User: The target is a GIY-YIG nuclease family protein from a Candidatus Bathyarchaeota archaeon, possibly just one domain: MKGVYVLMISVNRDIRINVGALGKINFDKGLYAYVGSGQNNLEKRIRRHLGKTKRKFWHIDYLLDSNHVRVVKFFQKDAEKPAECGIAERISLKGMPVDGFGSSDCKCKSHLFKIKDYQFFREFMQEST

The starting design is a 78-residue minibinder: QLSSEEFLRRQVALLDQIDALNAQLNARPIDADDAETRRIRAEIARIQAEAKRMKRANYHLYPGRGGDVMDLVRDYAQ

Co-folded model of the target and the binder:
Amino acid sequence: MKGVYVLMISVNRDIRINVGALGKINFDKGLYAYVGSGQNNLEKRIRRHLGKTKRKFWHIDYLLDSNHVRVVKFFQKDAEKPAECGIAERISLKGMPVDGFGSSDCKCKSHLFKIKDYQFFREFMQEST
Amino acid sequence: QLSSEEFLRRQVALLDQIDALNAQLNARPIDADDAETRRIRAEIARIQAEAKRMKRANYHLYPGRGGDVMDLVRDYAQ
């Protein structure tokens, strides 16, 4: 299945972590939205994010490895890969970007944003149960 | 151009180097900003760029799998 997803990520205290070559990043306590896609197996990629992280392939792997960070919900939508950056642009209108996070393969400034709530995604994506 | 198996083997070798560099980085104080910490980060960036170039040069091995090639590398590495 091809599609895009948004992870709702709770950071339960202010933390500072190394995100590989991106460097040290401060994450204030709060709710974050991470945008990604799966062009071969969307469900498998989402399951990997929800499970134990073993190796660091993507920036998000470094964040999710923290004991103070958890995925609380996700949204998904059948879509082609270009929709990933489109959703990131839409989120950028409502949230504070983590510059350079997860955007190595697109022109967007970021794929990770600090947000206030996730009601926006209910308008156009399928919510996890 | 590489065979599929050689491509996967080389991708895993690059990830092993990144794993070793991450271990070095994590052994340093989180607030370290010395030349060695910056050098380790720069090396990770160079290896990631090489892995990306190799992936782009070998997309023909995986038609229709564009951005998901790293899922295949991950499965091979396990």

How does it sit?

Advisor: Its three helices and a loop meet a largely basic surface. Helix 1 lies against the target's R55, F57 and Y62, the loop reaches R16 and K24, helix 2 runs from N18 to D105, and helix 3 faces Q39, K44, R45, R48 and W58. All structures and effects on binding here are computational predictions, not measurements.

User: The first step is D68N. In helix 3, D68 packs on the target's G38, Q39 and N40, hydrogen-bonds to backbone there and salt-bridges R45. Does binding rise?

Advisor: No, it is predicted to fall, and no reliable pose emerges. Asparagine keeps the shape but drops the charge, which probably matters in this basic patch.

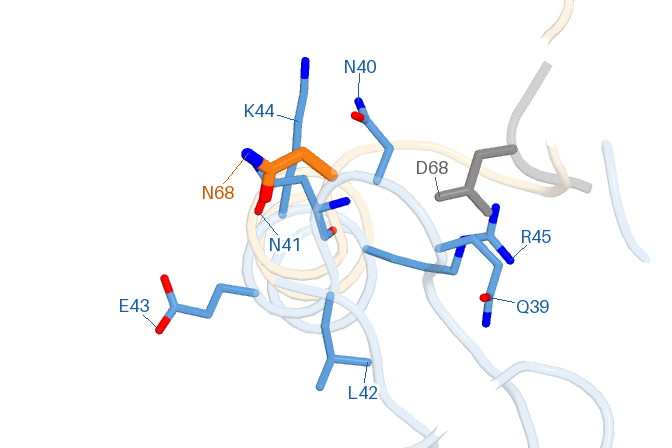
D68N laid onto the earlier pose near the target's Q39, N40 and R45, with the old side chain gray, the new one orange and target residues blue. These views use one predicted model apiece and draw its polar contacts as dashes; the text goes by what most predictions agree on, which may be fewer bonds.

User: R41, in helix 2, hydrogen-bonds to the target's N18 and rests on G23. Does R41N tighten or loosen the modelled complex?

Advisor: It loosens it, leaving the binder's placement uncertain. Asparagine may be too short to reach that strand.

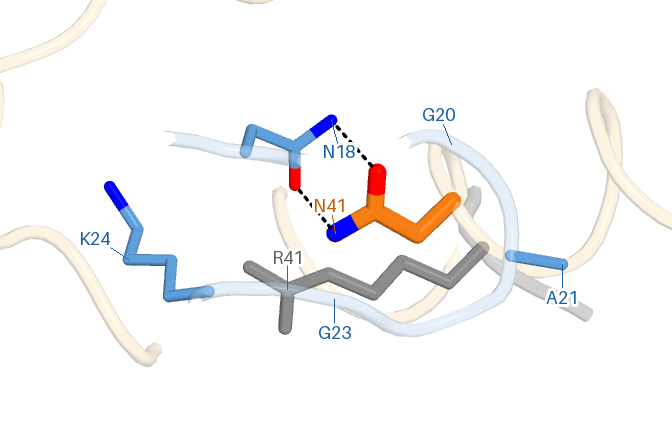
R41N with the target's N18, G23 and K24.

User: R74, in helix 3, lies against the target's F57 and the like-charged R48. Might R74Y bind more poorly?

Advisor: No, it should bind far better, and it becomes the baseline. Tyrosine packs on the target's R48, F57 and W58, and hydrogen-bonds to D61 and the W58 backbone. Binder I18 and Q48 also gain contact with F57, and N26 with N18. The ring probably relieves repulsion while fitting an aromatic patch.

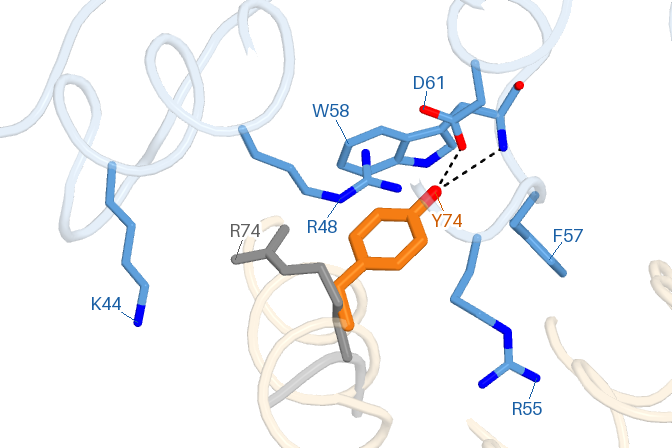
R74Y with the target's R48, F57, W58 and D61.

User: H60, in helix 2, has no lasting contact with the target. Tag H60N as better, worse or a tie.

Advisor: Worse, by prediction. Asparagine makes no steady contact either, so the interface offers no explanation.

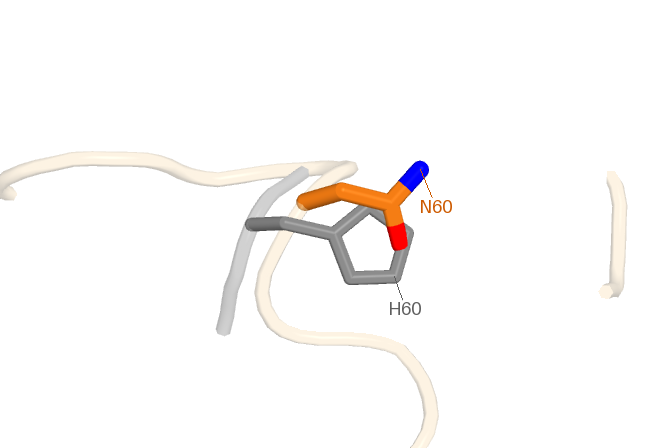
H60N, with no target residue close enough to draw.

User: The loop residue G66 hydrogen-bonds through its backbone to the target's Q39. Does G66V make the binder stick better?

Advisor: No, predicted binding gets worse, although that bond survives. The loop may need a backbone shape that glycine adopts more easily than branched valine.

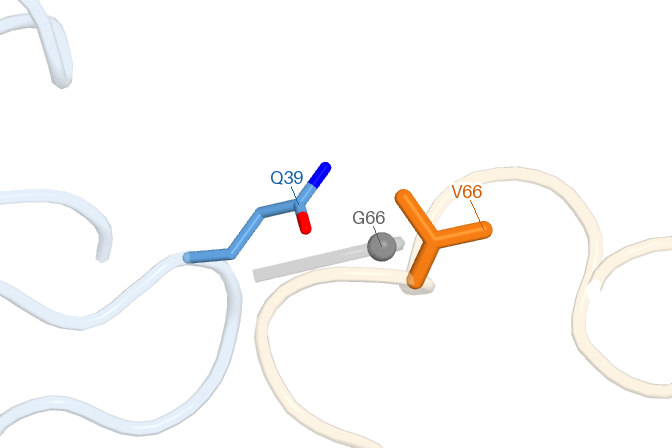
G66V with the target's Q39.

User: K55, in helix 2, only grazes the target's F57. Is K55M a help, a hindrance or neither?

Advisor: A predicted help, so it joins R74Y in the baseline. Methionine packs on F57, probably because a flexible, nonpolar chain suits the ring better than a charged tip. Binder D71 also gains packing on the target's R45, while R41 leaves G23.

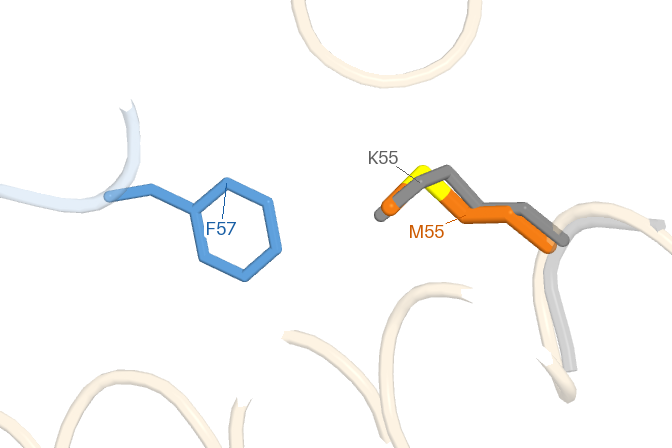
K55M with the target's F57.

User: D75, in helix 3, forms a salt bridge with the target's K44. Determine whether binding rises after D75R.

Advisor: No, it falls sharply in the prediction, with no dependable pose. The replacement likely turns attraction to K44 into repulsion.

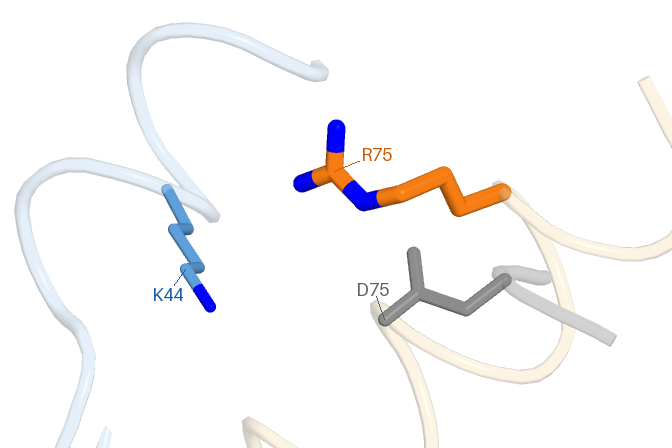
D75R with the target's K44.

User: In the loop, D31 pairs with the target's R16 and makes a backbone hydrogen bond to K24. Does D31E tighten or loosen things?

Advisor: Neither; modelled binding is about the same, and D31 stays. Glutamate loses the R16 bridge and only brushes K24. New contacts from binder R41 to the target's A21 and from Y74 to R48 may compensate.

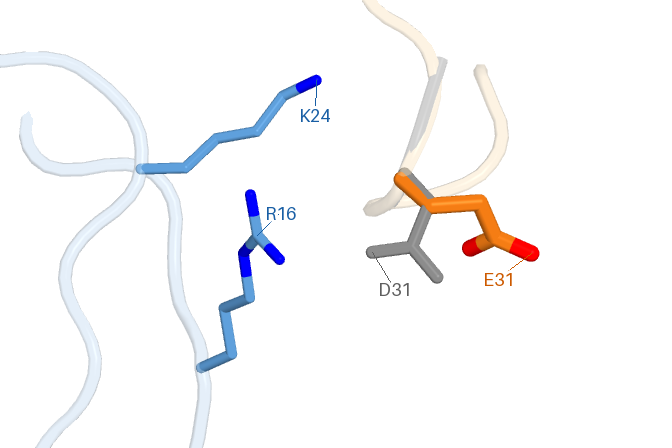
D31E with the target's R16 and K24.

User: D68 still holds the target's G38, Q39, N40 and R45. Would you expect D68E to bind more poorly?

Advisor: No, binding should be similar, so D68 stays. Glutamate keeps the packing and backbone hydrogen bonds but loses the R45 bridge. Binder D71 stops packing on R45, and R41 returns to G23. Together with D68N, this suggests that negative charge matters more than that particular bridge.

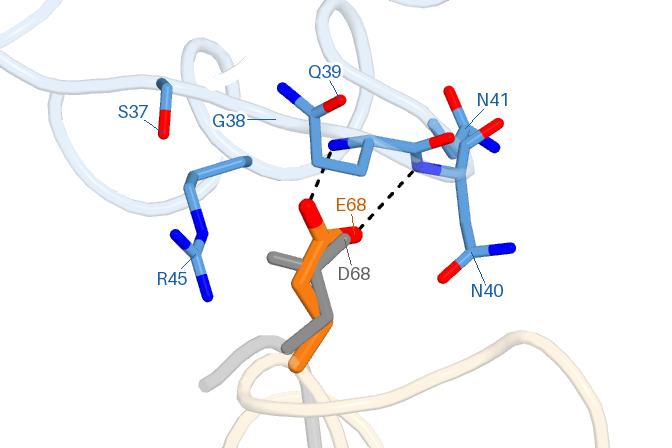
D68E with the target's G38, Q39, N40 and R45.

User: In the baseline, R41 sits near the target's K24, another positive charge. Is R41D better, worse or a tie?

Advisor: Far worse, in the model. Aspartate finds no steady partner, and binder N26, I30 and D31 lose contacts with the target's N18, I17 and R16, respectively. As with R41N, a short side chain seems unable to support this edge of the interface.

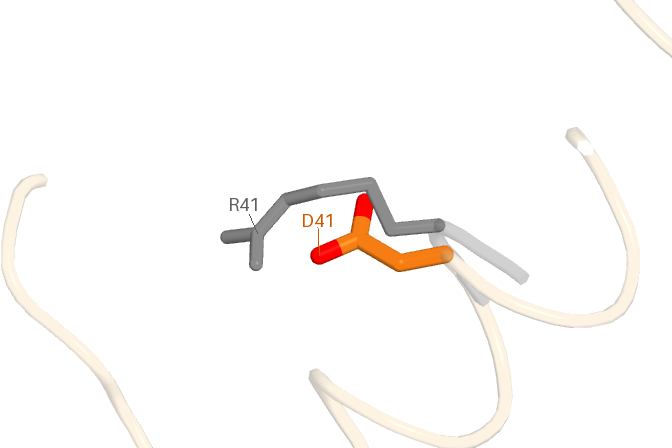
R41D, with the old binder laid onto the new pose and no target residue close enough to draw.

User: Y74 now packs on the target's R48, R55, F57 and W58 and hydrogen-bonds to D61. With M55 present, does Y74R improve binding?

Advisor: No, it is predicted to weaken it. Arginine salt-bridges D61 and hydrogen-bonds to the R55 backbone, while binder D71 and D75 pair with R48. These gains apparently cannot replace the ring's packing.

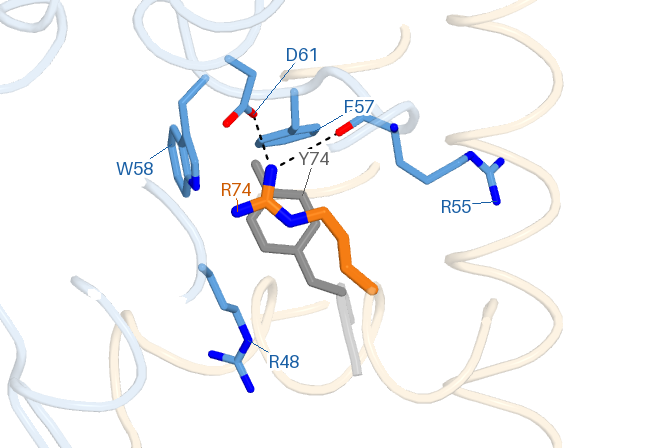
Y74R with the target's R48, R55, F57, W58 and D61.

User: I18, in helix 1, rests against the target's F57. What is your verdict on I18Y?

Advisor: A large hindrance, as computed. Tyrosine packs on the target's K56 and F57 and hydrogen-bonds to Y62 and the F57 backbone. These added contacts do not explain the loss, though the larger ring might strain the fit.

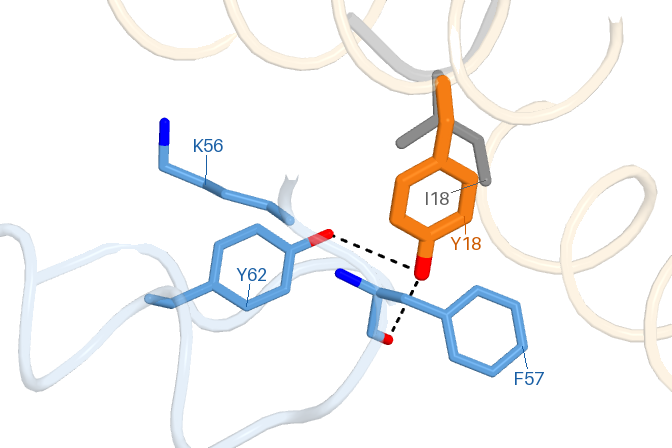
I18Y with the target's K56, F57 and Y62.

User: Its neighbour D19 salt-bridges the target's R55. Does binding rise with D19K?

Advisor: No, the prediction is that it falls. Lysine has no steady contact, probably because this basic loop repels it. Binder A77 gains a backbone bond to R55, but K52 loses its bond to S104 and Y74 its packing on F57.

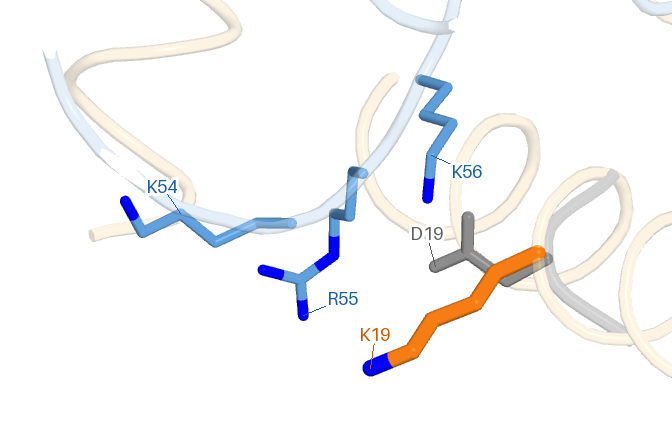
D19K with the target's K54, R55 and K56.

User: L25, in helix 1, packs on the target's N18. Does L25E tighten or loosen the computed complex?

Advisor: It loosens it greatly. Glutamate salt-bridges the target's K24 and the pose shifts. Binder L8, Q11 and V12 now meet F57, while I18, D19 and N22 lose their hold on F57, R55 and Y62, respectively. The new charge pair may pull helix 1 out of register.

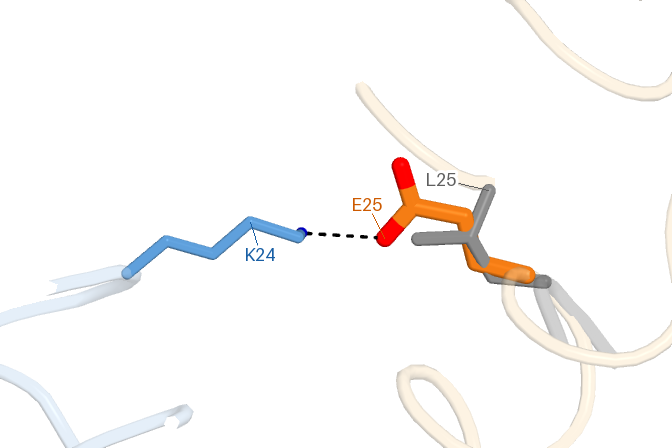
L25E with the target's K24, the old binder laid onto the new pose.

User: Might L25F, replacing the same leucine against N18, bind more poorly?

Advisor: Yes, poorer binding is expected. Phenylalanine covers the target's N18, G23 and K24, and binder R41 gains backbone bonds nearby, but I30 comes off the target's I17. The ring may crowd a spot better sized for leucine.

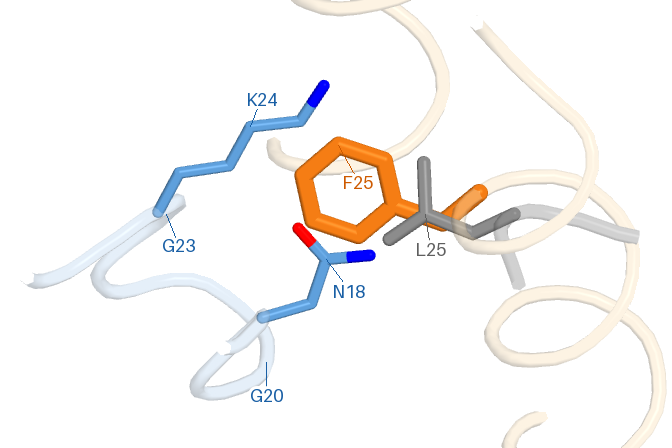
L25F with the target's N18, G23 and K24.

User: L15, also in helix 1, lies on the target's F57. How would you tag L15R?

Advisor: Far worse, by prediction. Arginine still touches F57, but binder Q48, K52 and M55 all stop packing on it. A positive charge beside this basic loop probably disrupts the cluster around the ring.

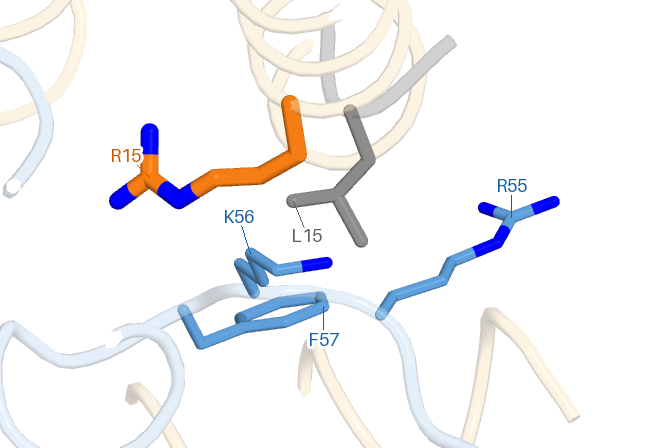
L15R with the target's R55, K56 and F57.

User: M70, in helix 3, packs on the target's F57 and W58. Does M70V make the binder stick better?

Advisor: No, modelled binding is much worse. Valine touches both rings too, so the contacts alone do not explain it. Being shorter and branched, it may fill the space poorly or unsettle the helix.

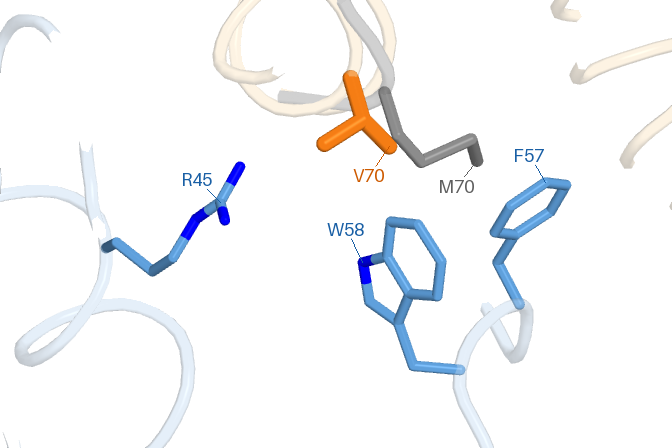
M70V with the target's R45, F57 and W58.

User: Which design is best overall, and what does this target want?

Advisor: The best carries K55M/R74Y and is predicted to bind far better than the start, with a confidently modelled interface: QLSSEEFLRRQVALLDQIDALNAQLNARPIDADDAETRRIRAEIARIQAEAKRMMRANYHLYPGRGGDVMDLVYDYAQ

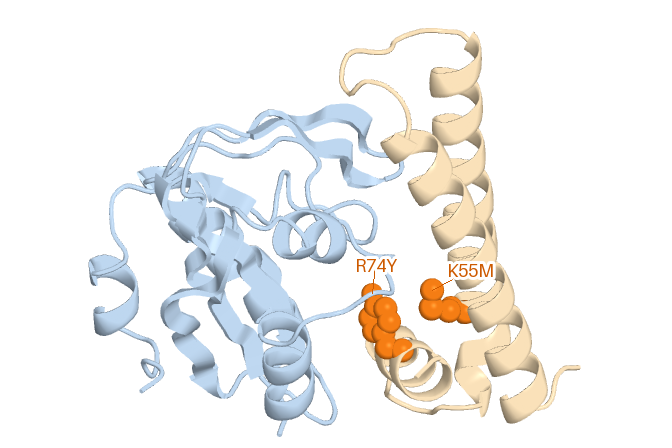
The whole final complex, target pale blue and binder pale orange, with side chains that differ from the start as orange spheres.

The predictions favor close, largely nonpolar packing around the target's F57 and W58: leucine at binder position 15, isoleucine at 18, methionine at 55 and 70, and tyrosine at 74, which also reaches the target's D61. Around that core they favor acids facing basic residues, with binder D19 opposite R55, D75 opposite K44, and aspartate or glutamate at 68 near R45. Position 31 also accepts either acid. Leucine at 25 and the long arginine at 41 appear to support the edge by the target's N18 and K24, and G66 and H60 are best kept.

The predictions argue against positive charge at binder positions 15, 19, 74 and 75, a neutral amide at 68, shorter side chains at 41 and 70, aromatic rings at 18 and 25, and an acid at 25, even when such replacements add contacts.